How does a binder grip a surface where opposite charges sit side by side? This mostly helical site mixed glutamates with arginines and lysines, interrupted by small nonpolar patches, so a side chain that suited one neighbor risked repelling the next. It belonged to an S-adenosyl-L-homocysteine hydrolase NAD binding domain-containing protein from Opisthokonta.

The target sequence was: MAASKPAFKVADIGLAEFGRKEIIIAENEMPGLMAMREKYGPSKPLKGARIAGCLHMTIQTAVLIETLVELGAEVQWSSCNIFSTQDHAAAAIAAAGVPVYAWKGETDEEYEWCIEQVS

The starting nanobody was: QVQLQESGGGLVQAGGSLRLSCAASGGTSGILTTGWFRQAPGKEREFVAASKRSGRTTYYADSVRGRFTISRDNAKNTVYLEMNSLKPEDTAVYYCAASLLVTADVDNEKYYKFWGQGTQVTVSS

Computed backbone of the complex, before any changes:
Amino acid sequence: MAASKPAFKVADIGLAEFGRKEIIIAENEMPGLMAMREKYGPSKPLKGARIAGCLHMTIQTAVLIETLVELGAEVQWSSCNIFSTQDHAAAAIAAAGVPVYAWKGETDEEYEWCIEQVS
Amino acid sequence: QVQLQESGGGLVQAGGSLRLSCAASGGTSGILTTGWFRQAPGKEREFVAASKRSGRTTYYADSVRGRFTISRDNAKNTVYLEMNSLKPEDTAVYYCAASLLVTADVDNEKYYKFWGQGTQVTVSS
Repeated sequence: MAASKPAFKVADIGLAEFGRKEIIIAENEMPGLMAMREKYGPSKPLKGARIAGCLHMTIQTAVLIETLVELGAEVQWSSCNIFSTQDHAAAAIAAAGVPVYAWKGETDEEYEWCIEQVS
Repeated sequence: QVQLQESGGGLVQAGGSLRLSCAASGGTSGILTTGWFRQAPGKEREFVAASKRSGRTTYYADSVRGRFTISRDNAKNTVYLEMNSLKPEDTAVYYCAASLLVTADVDNEKYYKFWGQGTQVTVSS
């Protein structure tokens, strides 16, 4: 019996509500991405795209991730730095149904494991 | 728990207009999509329209595009469906639904976790 990879792995999924509030604030500071969702979301220009991201898992990255999904992409994400993850951003994205594997303070082995999940 | 309450249904003559309301309460910050579905007697429930909280993108079924408008009042936690140029085939129970997931597939009812009890719209000829 081989275990499948988990749907996500974050430090504390209980941070999702706080992360969501921060994402909503950040959207107001990123009007270009929001305009793209409104104009292009219905046409799903990224339908069929599979995007595996390995960048800092921050609130701003969460706004980008959700934009990609709303444009039709299938998205998975890991952090590229063991110190840069904002755990509330990771929690909010996981709660919204995106496979994310990132938490602040990963060991080197955990960091490599996270990257393998999105490879 | 998220609770949804529809209102504004009723009887209207063909060519008329109605505005439906969907008021949300109980922990609404996680709602990412609000949708309207409808079910006519003897038919399966079908997608009508949806509004994303983020970016405020709107989606419409082809059968209502250009006649129905979905909008949002965040201060009241309410989503509206303005229905114009109504036809007898628009007669149905209209349901409001909410999703906690980011998804492009807003017309698939399996992604909506919370549902209202429905409001009847009847369009007479």

Every structure and binding effect here was computed from modelled interfaces, not measured. Numbering ran sequentially along each chain, without an antibody scheme. A script made swaps in the binder, always starting from the best design so far, the reference.

We begin in CDR2, with threonine 57 to serine. The threonine had rested against the target's Pro42. With this swap, predicted affinity held steady, and the reference stayed. Serine only grazed the target's Arg37 and Glu38, so threonine's methyl group seemed to contribute little here.

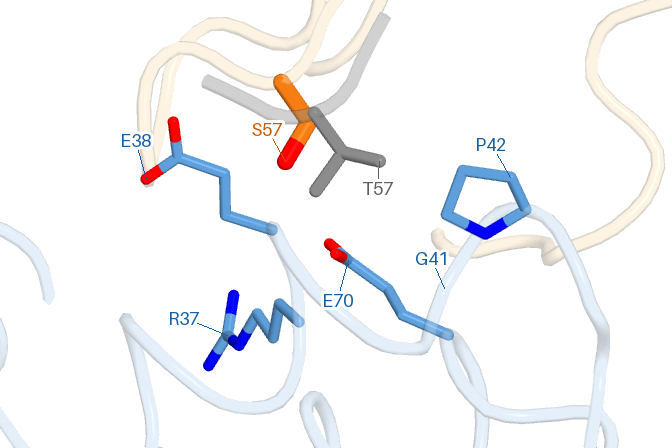
Threonine 57 to serine near Arg37, Glu38 and Pro42, with the old side chain gray, the new one orange and target residues blue. Only one of the repeated predictions is pictured each time, with dashes for its possible hydrogen bonds; only those that persist from model to model count as bonds in the text.

In CDR3 came leucine 100 to phenylalanine, where leucine had hardly reached the target's Ala95 and Ala96. Predicted binding stayed level, and the swap was set aside. The ring was just as peripheral, apparently finding nothing more to cover.

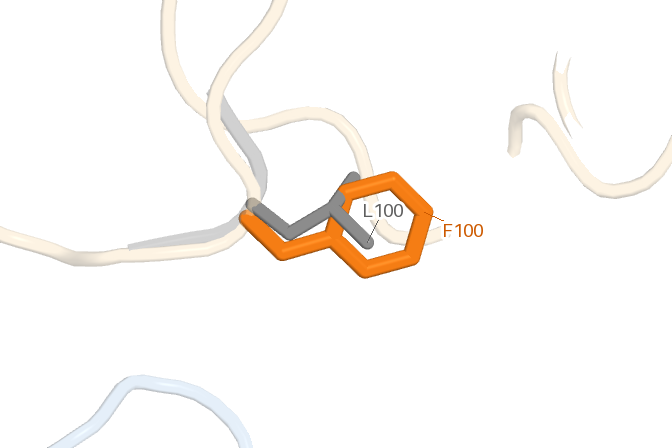
Leucine 100 to phenylalanine, with no target residue near enough to draw.

The next variant combined leucine 32 to valine in CDR1 with threonine 58 to glutamine and tyrosine 59 to methionine. Leu32 had leaned on the target's Arg20 and Tyr59 on Pro42, while Thr58 had no lasting partner. The modelled interface was plausibly much less stable, so the reference stood. The replacements kept those contacts, and binder Arg56 gained one with Met34, but Ser54 lost its hydrogen bond to the target's Glu27 and Thr57 left Pro42. CDR2 may have been unsettled, though no single swap could be blamed.

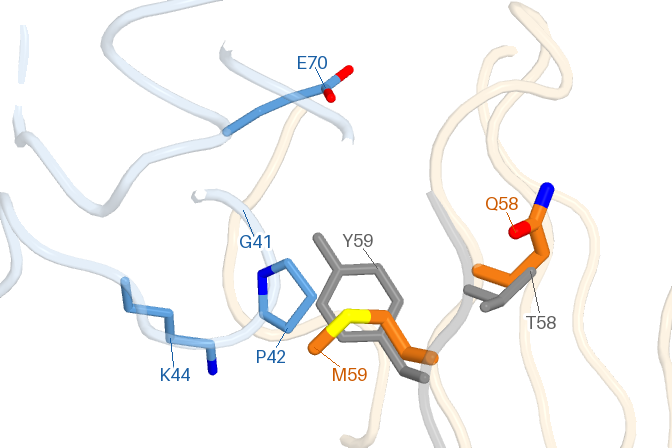
Tyrosine 59 to methionine and threonine 58 to glutamine, with target Gly41, Pro42, Lys44 and Glu70.

Then came leucine 100 to arginine, again at the fringe of the target's Ala95 and Ala96. Predicted affinity rose, and this variant became the reference. Arginine merely brushed the same alanines, so the contacts did not explain the gain.

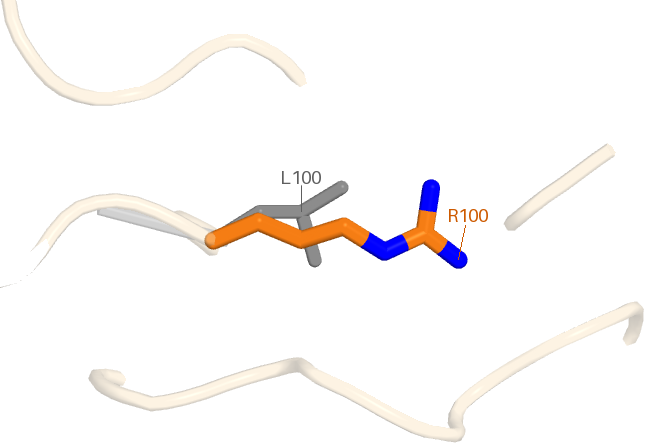
Leucine 100 to arginine, with no target residue within drawing range.

Further along CDR3, threonine 103 to tryptophan, alanine 104 to glutamine and aspartate 107 to tryptophan arrived together. Ala104 had nestled against the target's Lys44 and Glu70, while Thr103 skimmed Val69 and Asp107 skimmed Lys44. Predicted binding deteriorated sharply, and the variant was dropped. It could not be placed reliably on the target. So much added bulk may have crowded the loop, but that remained a guess.

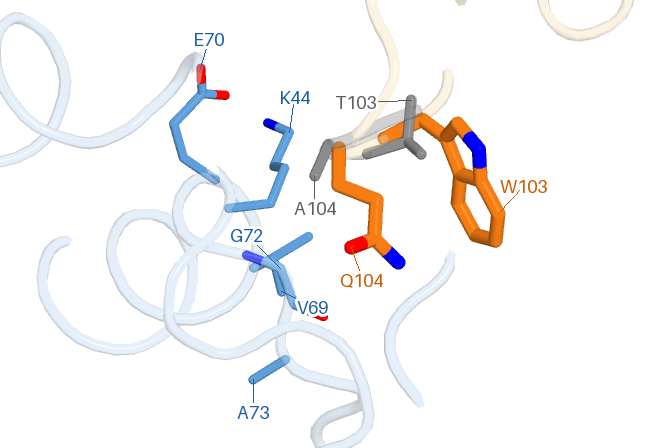
Alanine 104 to glutamine and threonine 103 to tryptophan, with target Lys44, Val69 and Glu70.

Back in CDR2, the swap was threonine 57 to aspartate. In this reference, threonine hydrogen-bonded to the backbone of the target's Arg37 and lay against Glu38 and Pro42. The interface was predicted to be far less stable, and threonine stayed. No trustworthy binding arrangement emerged. Since neutral serine had been tolerated, the likely trouble was a negative charge beside Glu38 and backbone carbonyls.

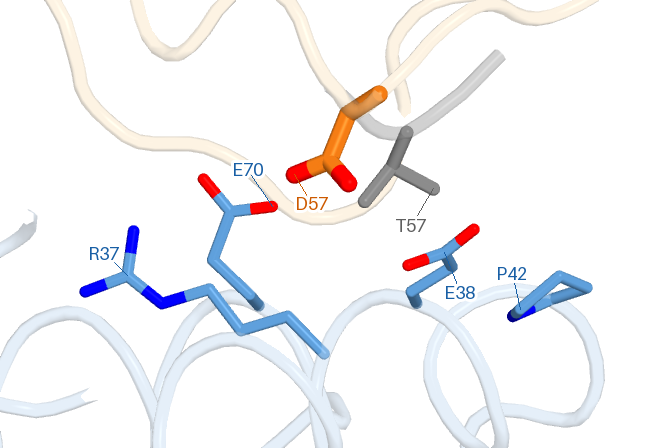
Threonine 57 to aspartate, with target Arg37, Glu38 and Pro42.

Another variant joined serine 29 to lysine, serine 54 to histidine and threonine 57 to glutamate. Ser29, in CDR1, had touched the target's Glu17, Ser54 had hydrogen-bonded to Glu27, and Thr57 had held Arg37, Glu38 and Pro42. With these swaps, predicted affinity fell steeply, leaving the reference unchanged. The binder's placement was again uncertain. An acid at 57 fitted the previous result, although either companion swap could also have hurt.

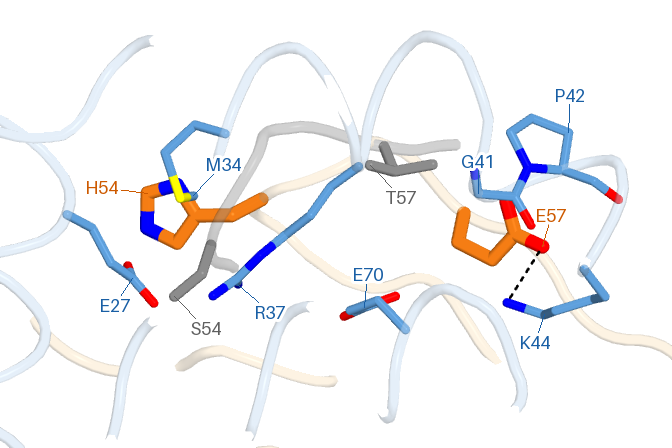
Threonine 57 to glutamate and serine 54 to histidine, with target Glu27, Met34, Arg37 and Pro42.

Serine 29 to leucine then altered only the residue lying against the target's Glu17. Computed binding worsened greatly, and the swap was discarded. Leucine found no stable partner, and the binder shifted. Its Ile31 moved onto Glu17 and Arg20, its Arg53 approached the like-charged Arg20, and Leu32, Ser54 and Thr57 each lost an interaction. A purely nonpolar side chain perhaps suited this charged patch poorly.

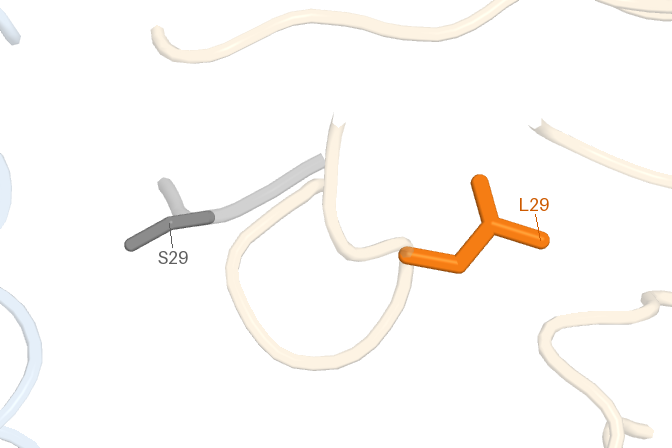
Serine 29 to leucine, with the old binder overlaid on the new pose and no target residue close enough to draw.

Next was glycine 55 to tyrosine in CDR2, where glycine had scarcely met the target's Met34 and Glu38. The modelled interface was plausibly more stable, and this became the reference. Tyrosine lay against Arg37, Glu38 and Glu70 and hydrogen-bonded to Glu70, although binder Thr57 gave up its bond to the Arg37 backbone. The fit made chemical sense: a ring could cover the hydrocarbon stems of charged residues while its hydroxyl served a carboxylate.

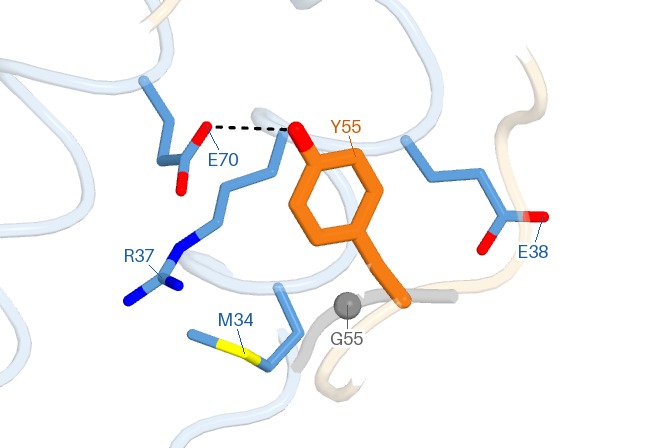
Glycine 55 to tyrosine, with target Met34, Arg37, Glu38 and Glu70.

Alanine 104 to asparagine followed, at the CDR3 position tucked against the target's Lys44 and Glu70. Predicted affinity dropped heavily, so alanine remained. Asparagine kept only Lys44, while binder Asp105 lost its salt bridge to that lysine and Tyr59 came off Pro42. In this setting, the larger side chain apparently disturbed its neighbors without gaining hydrogen bonds.

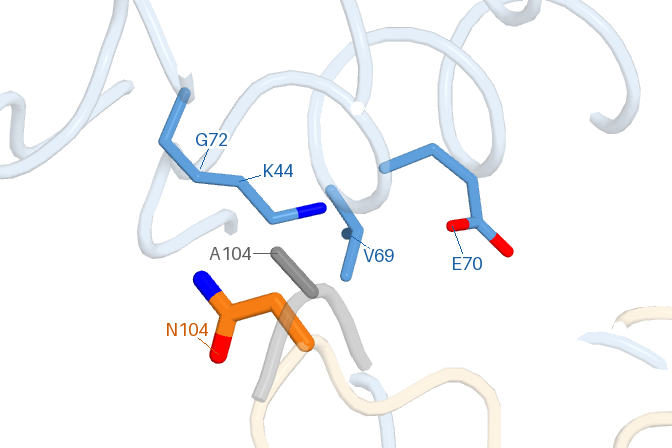
Alanine 104 to asparagine, with target Lys44, Val69, Glu70 and Gly72.

With tyrosine 59 to asparagine, the question was the ring resting on the target's Pro42. Predicted binding deteriorated badly, and the tyrosine was kept. Asparagine made no lasting contact, and binder Tyr55 lost its hydrogen bond to Glu70. Aromatic rings pack well on proline, and this one may also have steadied CDR2.

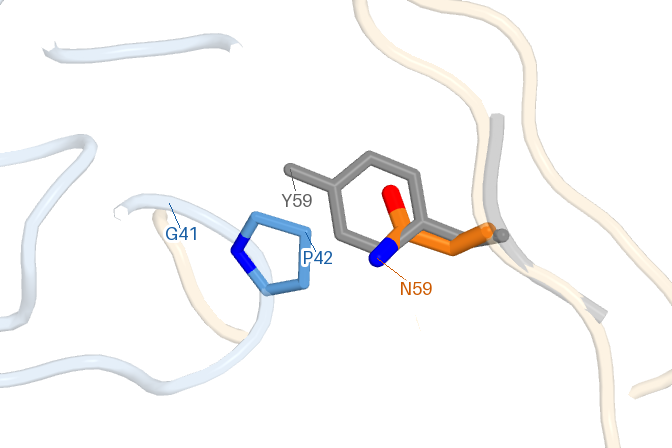
Tyrosine 59 to asparagine, with target Gly41 and Pro42.

Then lysine 52 to arginine came with arginine 100 to phenylalanine and valine 102 to isoleucine. Lys52 had formed a salt bridge with the target's Glu70, and Arg100 had skirted Ala95 and Ala96. Val102 had sat among Glu66, Val69, Glu70 and Ala96, sharing a backbone hydrogen bond with Ala96. The computed interface was plausibly far less stable, and the reference survived. Arg52 kept the bridge but neared the target's positive Lys44, Ile102 lost Glu66, and Phe100 stayed peripheral. Binder Tyr55 and Thr57 lost interactions with Glu38, and Ala104 left Lys44. Repulsion, crowding or the loss of Arg100 could each have contributed.

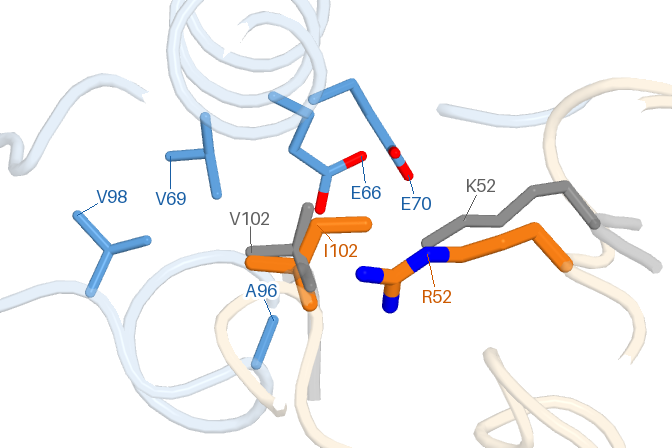
Valine 102 to isoleucine and lysine 52 to arginine, with target Glu66, Val69, Glu70 and Ala96.

A further variant brought serine 29 to tyrosine, arginine 100 to aspartate and alanine 104 to asparagine. Ser29 now only grazed the target's Glu17 and Lys21, Arg100 grazed Ala95 and Ala96, and Ala104 pressed on Lys44 and Glu70. Predicted affinity rose, and all these swaps entered the reference. Tyr29 lay across Glu17 and Arg20, while Asp100 remained marginal. Asn104 kept alanine's partners, hydrogen-bonded to the backbones of Gly41 and Glu70, and bonded to Lys44 through its own backbone. That same asparagine had been very costly alone, so its effect evidently depended on its companions, and none could take sole credit.

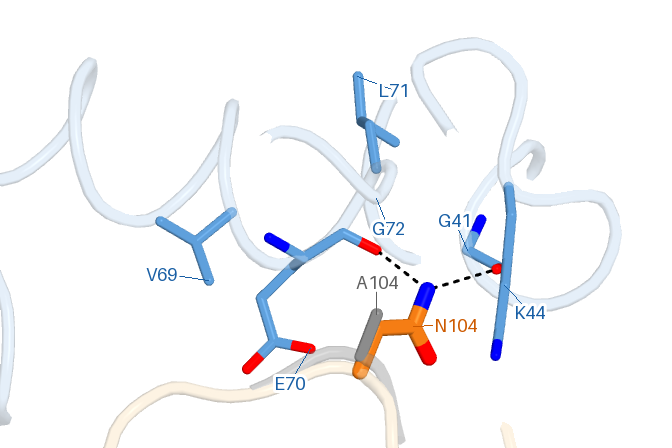
Alanine 104 to asparagine, with target Gly41, Lys44, Glu70 and Gly72.

Tyrosine 29 to aspartate replaced the ring spanning the target's Glu17 and Arg20. Modelled binding weakened greatly, and tyrosine was retained. Aspartate barely reached Arg20 and Lys21, the binder moved, and its Arg53 lost a salt bridge to Glu27. Given leucine's earlier result, the patch seemed to favor a broad ring with a polar tip over either simple greasiness or a short acid.

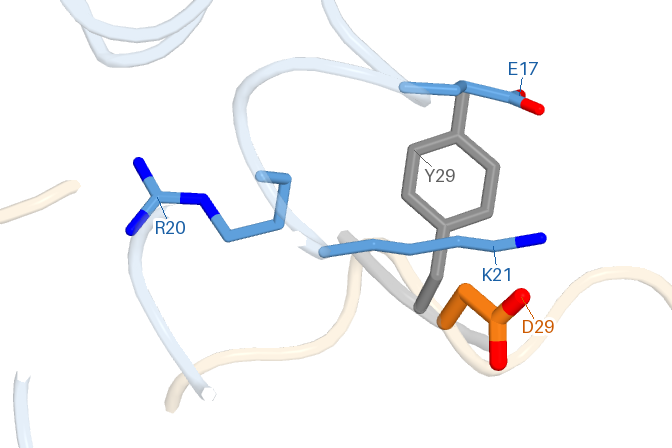
Tyrosine 29 to aspartate, with target Glu17, Arg20 and Lys21.

Lysine 52 to glycine removed the side chain paired with the target's Glu70. The interface was predicted to be much less stable, so lysine stayed. Glycine held nothing, and although binder Asn104 picked up Gly72, Arg53 lost its bridge to Glu27, and Tyr55 lost Arg37 and its hydrogen bond to Glu70. The lysine probably both complemented Glu70 and helped position CDR2.

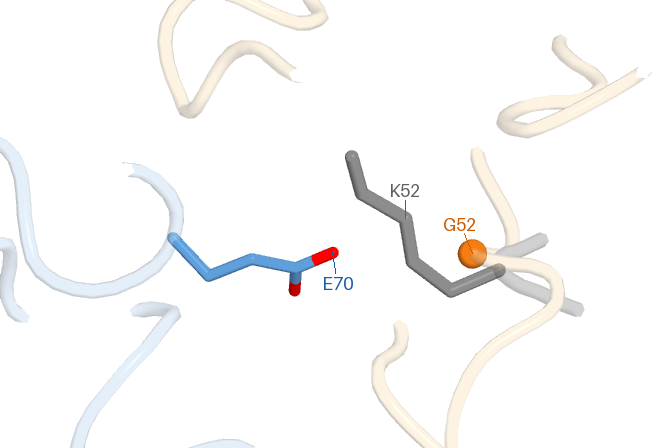
Lysine 52 to glycine, with target Glu70.

The best design overall therefore carried Tyr29, Tyr55, Asp100 and Asn104. It had a confidently modelled interface and was predicted to bind far better than the start.

Its sequence was: QVQLQESGGGLVQAGGSLRLSCAASGGTYGILTTGWFRQAPGKEREFVAASKRSYRTTYYADSVRGRFTISRDNAKNTVYLEMNSLKPEDTAVYYCAASDLVTNDVDNEKYYKFWGQGTQVTVSS

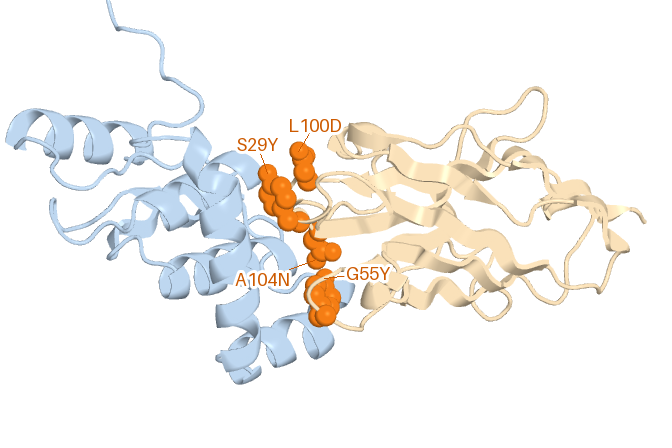
The final complex, with the target pale blue, the binder pale orange and side chains differing from the start as orange spheres.

So what did this target want? The predictions favored a binder organized around the target's Glu70, with a lysine at binder position 52 for the salt bridge and a tyrosine at 55 for packing and hydrogen bonding. They favored tyrosine at 29 across Glu17 and Arg20, tyrosine at 59 on Pro42, and a small neutral hydroxyl side chain at 57. In CDR3, Val102 covered the patch around Val69 and Ala96, and Asp105 paired with Lys44, though neither was varied alone. The same caution applied to binder Arg53 and Arg56, which bridged to Glu27 and Glu38. Asparagine at 104 suited the site only alongside other swaps, while position 100 accepted either charge in the right setting. The predictions argued against an acid at 57, leucine or aspartate at 29, stripping away Lys52 or the Tyr59 ring, and loading CDR3 with several bulky residues at once.